User: The target, a metal-sulfur cluster assembly factor from Bacteroidota, offers a site of strands, helices and loops where greasy side chains lie among charged ones. How can a nanobody cover such a surface without burying polar groups that have no partner?

Target: METKAPDTLERVLETLKYIIDPEIGINIVDLGLVYKVTAEEERIYIELTLTTKGCPMSGTITTATQQILKRMFPTHGIEVELVWWPMWSPELITDEGRRQLDKM

Starting nanobody: QVQLVESGGGLVQVGGSLRLSCVVSGSISVIGPMGWYRQAPGKRREMVADINVNGAAKYAGSVKGRFTISRDNAKKTSYLQMNNVKPEDTGVYYCRLSGRDSYWGQGTQVTVSS

Computed backbone of the complex, before any changes:
């Protein structure tokens, strides 16, 4: 039997589910927009993509991501980067993301 | 420090199955794109399968339909299920964690015997 609190990576991923893509209405994790999460003792680094390059909401999503992570992890430096490779496609949507789209 | 440790390699008969595992450990906690690569003697290392953080996968044409990559982010582990293996699948299989910096495992030998 092993008892453990969620590690920082698990907490970061759960926190990112609060960030909603305002055009689609689904969180960025379930849309497959989170490409990489690195958690160090005093640093959290996130690579995100967007469903389209040049999306007018890109600043909104990246700013919201940085702000929520700074609030939830006040002892960590937060770095969020937009990356474009590999290009996002609907195949990256999780099963949960698809279920939520079906309910809309 | 990030370390990748492969396991599950060995001898398998043509048409058989084998499951490889790759555990990510170390002082830095990371979730990122993972992949499996292989290298036969005298040949270049080639991509076999890649999987992103959310579980979406891509495969080399030579293994499509026979191999399945999967991951368990809670265990920081990637799996390669190899079904219906062929002699050309023989080689050393390497796990990769991709990103700004890439990390490689030590490799695990898979030998397909007829």
């Amino acid at each position: 039997m092993e008892t453990k609190a969620p590690d920082t990576l698990e907490r970061v991923l759960e926190t990112l589910k609060y960030i909603i893509d305002p055009e689609i209405g689904i969180n960025i994790v379930d849309l497959g927009l989170v490409y990489k999460v690195t958690a160090e003792e005093e640093r959290i680094y996130i690579e995100l993509t967007l469903t389209t390059k040049g999306c007018p909401m890109s600043g909104t999503i990246t700013t919201a991501t940085q702000q929520i992570l700074k609030r939830m992890f006040p002892t960590h430096g937060i770095e969020v980067e937009l990356v474009w490779w590999p290009m996002w496609s609907p195949e990256l949507i999780t099963d949960e993301g698809r279920r939520q789209l079906d309910k809309m | 420090q990030v370390q990748l440790v492969e396991s599950g390699g060995g001898l398998v008969q043509v048409g058989g199955s084998l499951r490889l595992s790759c555990v990510v450990s170390g002082s830095i906690s990371v979730i990122g794109p993972m992949g499996w690569y292989r290298q036969a003697p005298g040949k270049r290392r080639e991509m076999v399968a890649d999987i992103n953080v959310n579980g979406a996968a891509k495969y080399a044409g030579s293994v499509k339909g026979r191999f399945t990559i999967s991951r368990d982010n809670a265990k920081k582990t990637s799996y390669l299920q190899m079904n219906n293996v062929k002699p050309e699948d023989t080689g050393v299989y390497y796990c990769r964690l991709s990103g700004r910096d890439s990390y490689w495992g030590q490799g695990t030998q898979v030998t397909v015997s007829s």

Model: Substitutions in the nanobody probe that, each mutant being compared with the baseline, the best design so far. Every structure, gain, loss and tie here is computed rather than measured. Numbering runs sequentially along each chain, without an antibody scheme.

User: What does S29D in CDR1 do?

Model: Predicted binding is unchanged. The binder's Ser29 touches target Leu9 and forms a backbone hydrogen bond with target Ala39. The mutant has no reliable pose, so contacts cannot explain the tie, and the starting design remains the baseline.

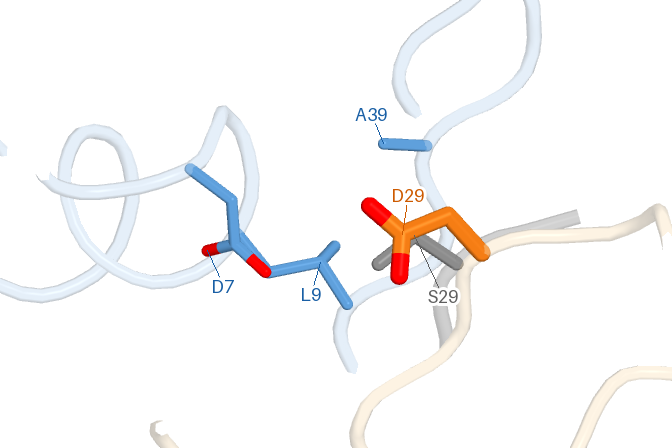
S29D near target Asp7, Leu9 and Ala39, with the old side chain gray, the new one orange and target residues blue. The close-ups each come from a single predicted structure, whose polar contacts are dashed; the description keeps to bonds found in a majority of the models.

User: And V53G+A56W in CDR2?

Model: The pair is predicted to weaken binding and is dropped. The binder's Val53 grazes target Val34, Tyr35 and Lys36, while its Ala56 rests on target Leu92. Glycine may loosen the loop, or tryptophan may crowd it, but the mutant's placement is too uncertain to tell.

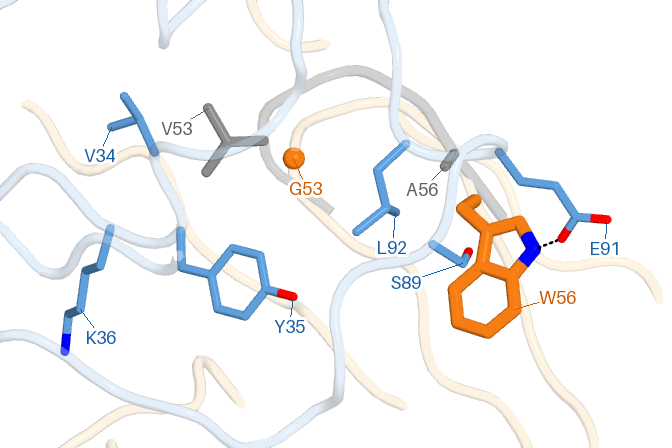
V53G+A56W with target Val34, Tyr35, Lys36 and Leu92.

User: What about P33I in CDR1?

Model: The modelled interaction gets much stronger, making this the baseline. Proline only brushes target Tyr35, whereas isoleucine packs against it and forms a backbone hydrogen bond with it. Proline lacks an amide hydrogen, so replacing it plausibly lets CDR1 pair further along the target's strand. The pose also shifts, bringing binder Val30, Asn52 and Lys58 to target Lys36, Leu92 and Glu91, respectively.

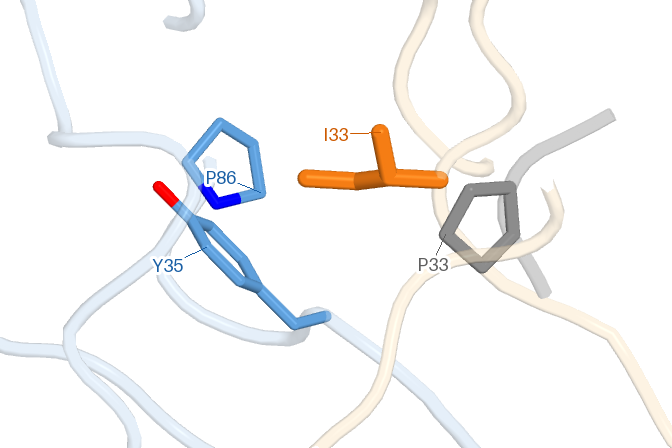
P33I beside target Tyr35 and Pro86.

User: How does I31R+I33W fare?

Model: It is computed to be highly unfavorable and is discarded. The binder's Ile31 packs on target Leu9 and Val37, its Ile33 on target Tyr35, and both bond to the strand's backbone. No dependable pose emerges for the mutant. A charge among greasy residues or an oversized ring could disrupt that pairing.

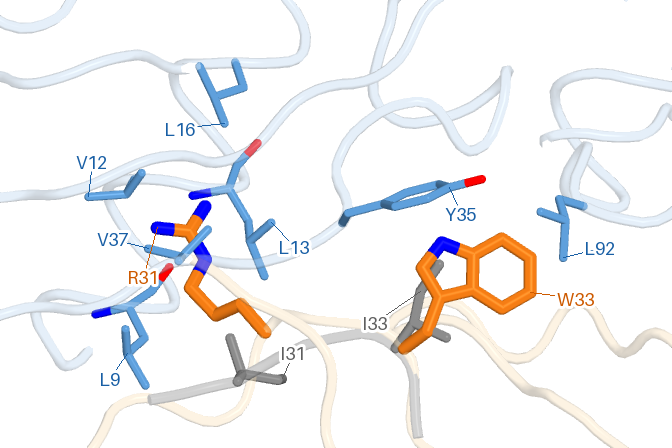
I31R+I33W laid onto the earlier design's pose, near target Leu9, Tyr35 and Val37.

User: What happens with S98R in CDR3?

Model: It is predicted to be neutral, so serine stays. Arginine reaches target Pro86, but the backbone hydrogen bond to target Lys36 disappears, as does binder Arg96's contact with target Trp85. The gains and losses may cancel.

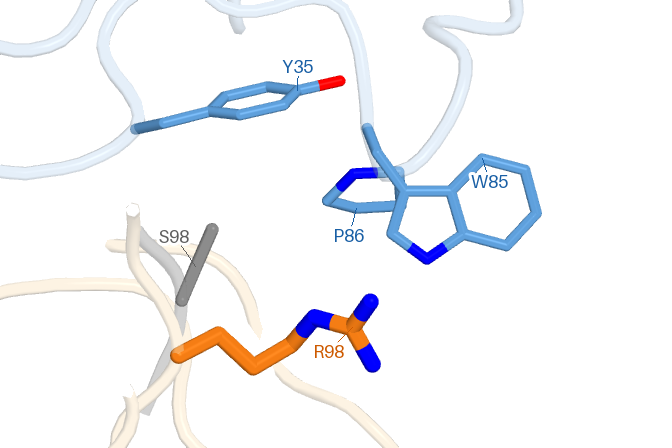
S98R near target Tyr35, Trp85 and Pro86.

User: And S29D+V53I?

Model: Predicted binding is improved, and both enter the baseline. The binder's Ile53 packs on target Leu13 and Val34, which valine hardly reaches. Its Asp29 keeps the backbone bond to target Ala39 and touches Leu9, though near the like-charged Asp7. Binder Asp101 also gains a backbone hydrogen bond to target Lys36. S29D alone is neutral in the starting design, which suggests, without proving, that isoleucine's extra carbon matters more.

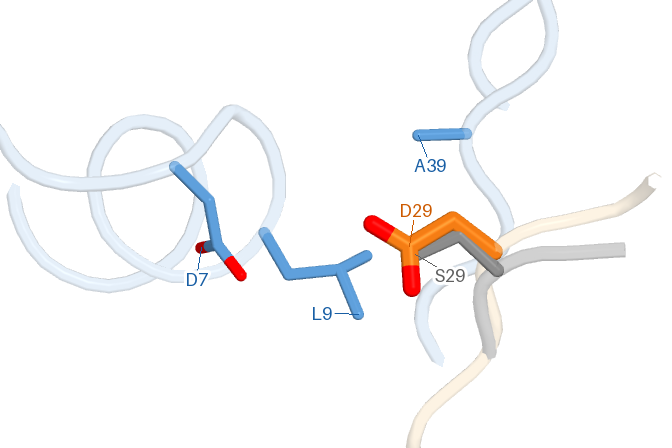
S29D near target Asp7, Leu9 and Ala39.

User: What does G32Y+I53V do?

Model: The modelled interaction gets much weaker, and the baseline stands. The binder's Val53 has no steady contact where isoleucine covers target Leu13 and Val34. Its Tyr32 only skims target Tyr35, as glycine does, and its Asp101 loses the bond to target Lys36. This mutant cannot apportion the damage.

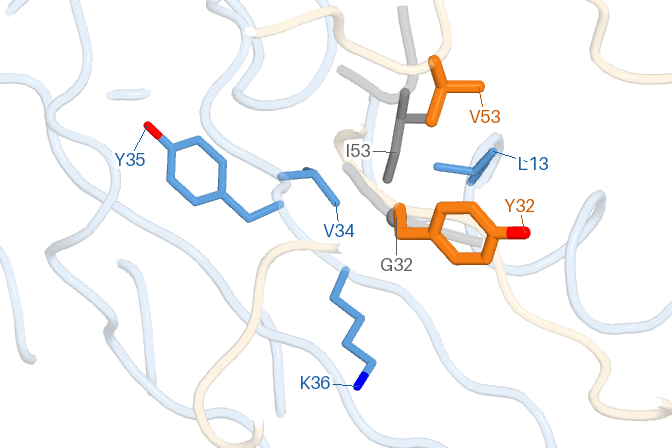
G32Y+I53V with target Leu13, Val34, Tyr35 and Lys36.

User: How about I28F+D101E?

Model: Predicted binding stays about the same, and neither is kept. In CDR1, phenylalanine adds target Thr38 to isoleucine's contact with target Glu40, a polar patch that may offer a ring little. In CDR3, glutamate preserves the bond to target Lys36, which uses the binder's backbone.

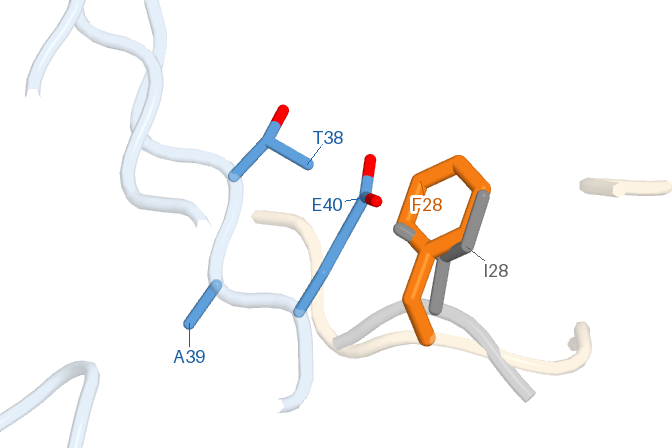
I28F beside target Thr38, Ala39 and Glu40.

User: And D29V+D101G?

Model: This pair is predicted to be deleterious and is set aside. Valine keeps the contacts with target Leu9 and Ala39 and removes the like charge near Asp7. However, binder Gly101 loses hold of target Lys36, and binder Arg100 stops packing on target Glu81. A floppier CDR3 is a plausible cause, though neither substitution is isolated.

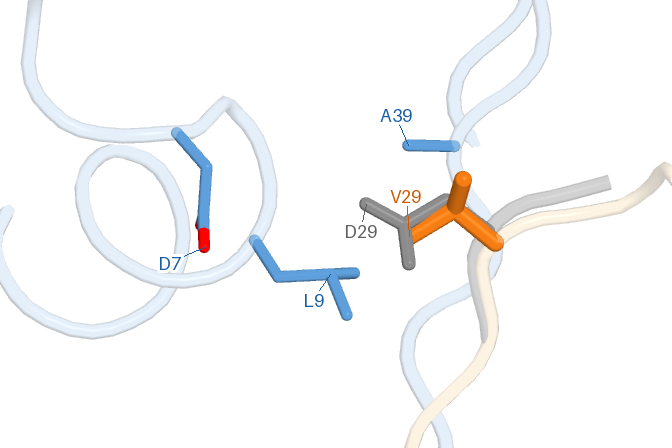
D29V near target Asp7, Leu9 and Ala39.

User: What does G32Y do alone?

Model: It is predicted to weaken binding sharply, so glycine stays. Tyrosine packs on target Lys36, and binder Lys64 gains a salt bridge with target Glu91, but binder Asp101 again loses its bond to Lys36. Between the strand-pairing residues of CDR1, glycine may supply clearance or a backbone shape that tyrosine cannot.

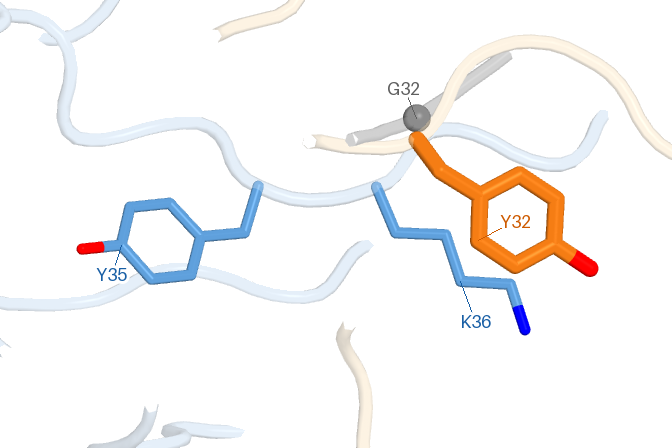
G32Y beside target Tyr35 and Lys36.

User: What about G32N+I33A?

Model: Predicted binding is greatly reduced, with no trustworthy pose, and the pair is rejected. Alanine could still make a backbone bond, but has little to offer target Tyr35 and Pro86, which the binder's Ile33 covers. Asparagine also puts a side chain where glycine has none. Either could be responsible.

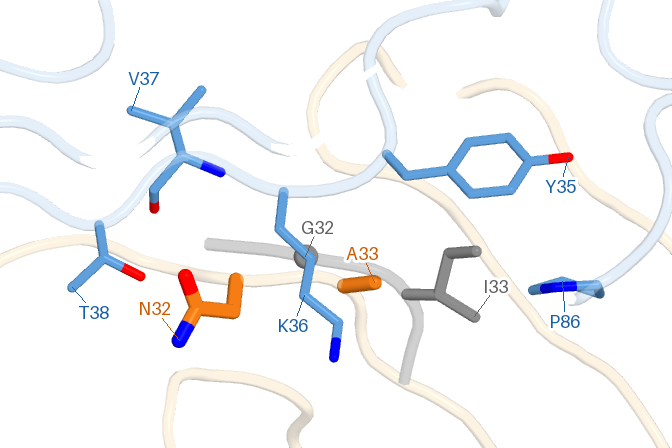
G32N+I33A with target Tyr35, Lys36 and Pro86.

User: How does I53V+G99E fare?

Model: It is computed to be strongly unfavorable, leaving the baseline in place. Valine retreats to light contact with target Leu13 and Val34. In CDR3, the new glutamate brushes target Glu47, where repulsion is plausible, while binder Arg100 loses its packing on target Glu81 and binder Asp101 its bond to target Lys36.

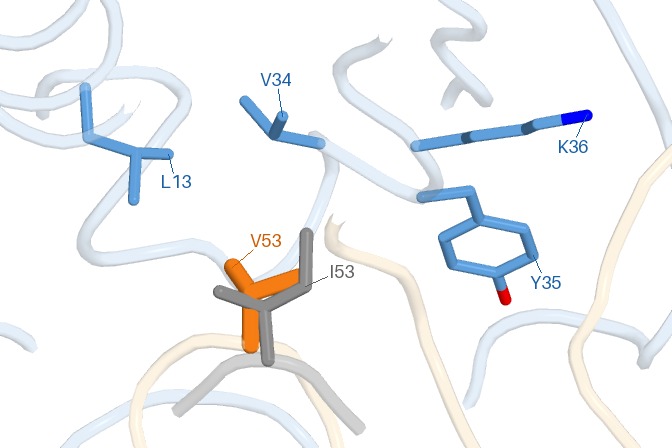
I53V near target Leu13, Val34, Tyr35 and Lys36.

User: And I53E+A56H?

Model: The modelled interaction gets far weaker, so neither is retained. The binder's Ile53 lies on target Leu13 and Val34, and its Ala56 on target Leu92. Burying a carboxylate or a larger polar ring there would probably be costly, but the mutant has no credible pose to confirm this.

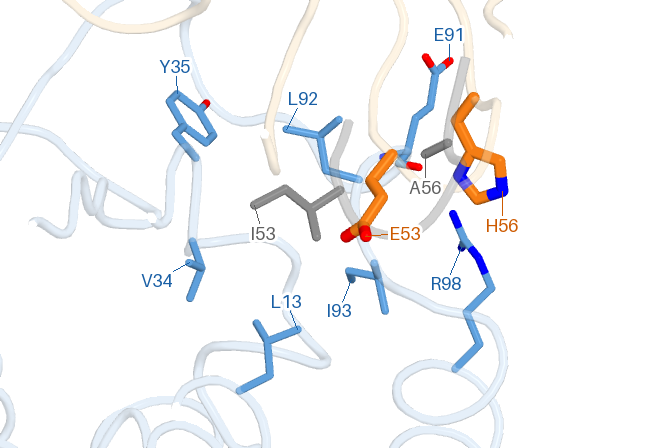
I53E+A56H with target Leu13, Val34, Glu91 and Leu92.

User: What happens with V30H+R100Y?

Model: Predicted binding drops steeply, and the baseline holds. Histidine touches target Lys36 and Thr38, as valine does. Tyrosine finds no steady contact, giving up arginine's salt bridge with target Glu81 and backbone bond to target Glu47, and binder Asp101 releases target Lys36. New contacts around target Pro86, Met87 and Glu91 apparently cannot compensate, though either substitution may contribute.

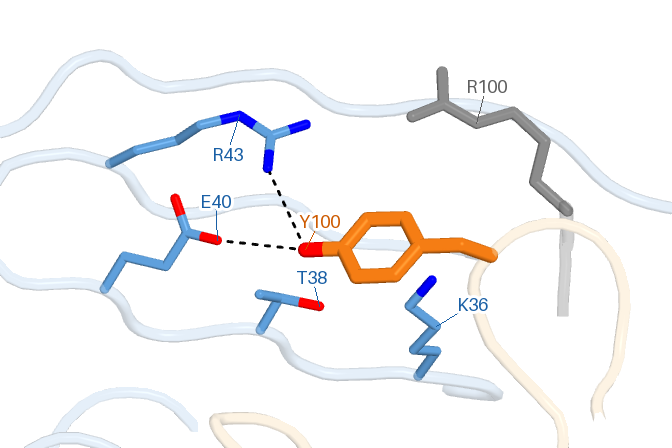
R100Y with the old binder laid onto the new pose, near target Lys36, Thr38, Glu40 and Arg43.

User: What about I31Y+K58I?

Model: Together they are predicted to strengthen binding and become the baseline. The binder's Tyr31 keeps the backbone bond to target Val37 and extends its packing from target Leu9 to Pro6. In CDR2, Ile58 settles against target Glu91 and Leu92, whereas lysine merely grazes target Met87 and Ser89. Both plausibly bury more nonpolar surface. Binder Ile53 also trades target Val34 for Lys36, and framework Asn73 reaches target Leu9.

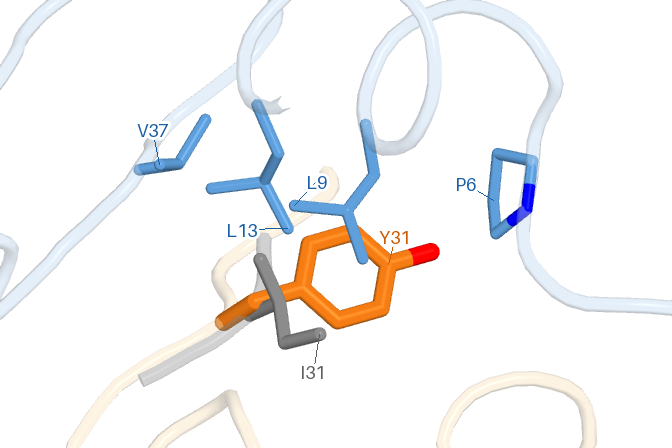
I31Y with target Pro6, Leu9, Leu13 and Val37.

User: And S98Y+R100L?

Model: The pair is predicted to be beneficial and is carried forward. The binder's Tyr98 packs on target Trp85 and Pro86, natural partners for an aromatic ring, and its backbone bonds to target Lys36. Leucine gives up the salt bridge with target Glu81, but still packs there, keeps the backbone bond to target Glu47 and adds target Val83. Their separate shares are unknown.

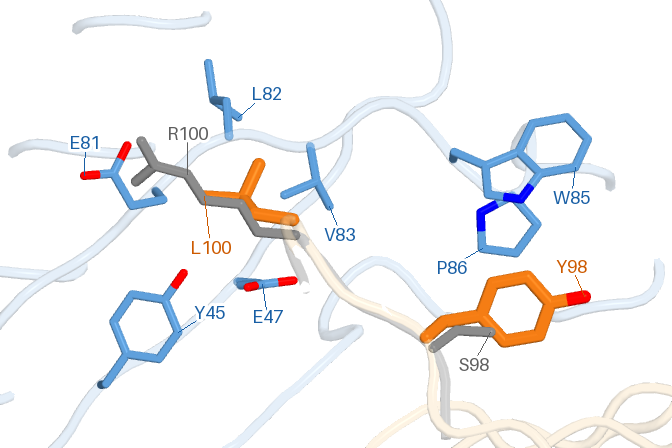
S98Y+R100L with target Glu47, Glu81, Val83, Trp85 and Pro86.

User: What does I53T do?

Model: The modelled interaction gets much weaker, so isoleucine stays. It packs on target Leu9 and Lys36, whereas threonine only brushes target Leu13 and Val34. Binder Tyr98 also loses its bond to target Lys36. Threonine is branched too, but shorter and more polar, suggesting that this spot needs nonpolar reach.

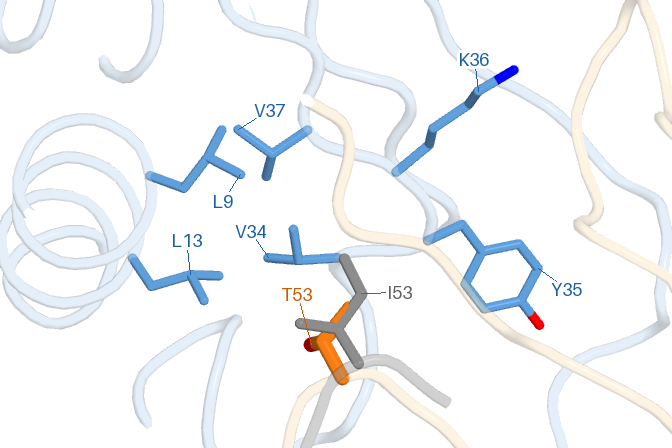
I53T near target Leu9, Leu13, Val34 and Lys36.

User: How about I33L+L100K?

Model: Predicted binding is essentially unchanged, and the baseline is kept. Leucine reproduces isoleucine's contacts with target Tyr35 and Pro86. Lysine keeps the backbone bond to target Glu47 and trades packing on target Val83 for a salt bridge with target Glu81, perhaps an even exchange.

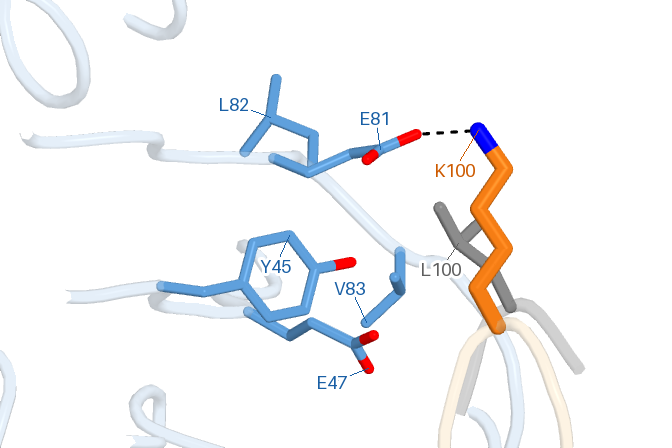
L100K near target Glu47, Glu81 and Val83.

User: Which design is best overall?

Model: The one carrying S29D+I31Y+P33I+V53I+K58I+S98Y+R100L. Its predicted binding is far stronger than the starting design's, and its interface is modelled with confidence.

Final nanobody: QVQLVESGGGLVQVGGSLRLSCVVSGSIDVYGIMGWYRQAPGKRREMVADININGAAIYAGSVKGRFTISRDNAKKTSYLQMNNVKPEDTGVYYCRLYGLDSYWGQGTQVTVSS

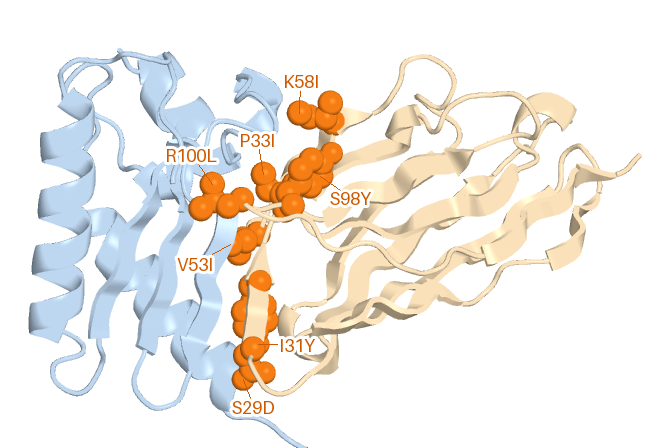
The whole final complex, with the target pale blue, the binder pale orange and side chains that differ from the start as orange spheres.

User: So what does this target want from a binder?

Model: The predictions favor backbone pairing surrounded by nonpolar packing. Binder positions 29, 31 and 33 bond to the backbone of target Ala39, Val37 and Tyr35. They suit glycine at binder position 32, and isoleucine or leucine rather than proline at 33. Tyrosine at 31, covering the target's helix around Leu9, and isoleucine at 58, against target Leu92, are favored as a pair. Binder position 53 does best with isoleucine, and 56 stays alanine, though its replacements are never isolated.

In CDR3, the predictions favor tyrosine at 98, against target Trp85 and Pro86, together with a leucine or lysine at 100 that keeps the backbone bond to target Glu47. A salt bridge there appears optional.

The clearest things to avoid are tyrosine at binder position 32 and threonine at 53. With less certainty, since they come in pairs, the predictions also disfavor arginine at 31, tryptophan or alanine at 33, valine or glutamate at 53, bulk at 56, glutamate at 99, tyrosine at 100 and glycine at 101.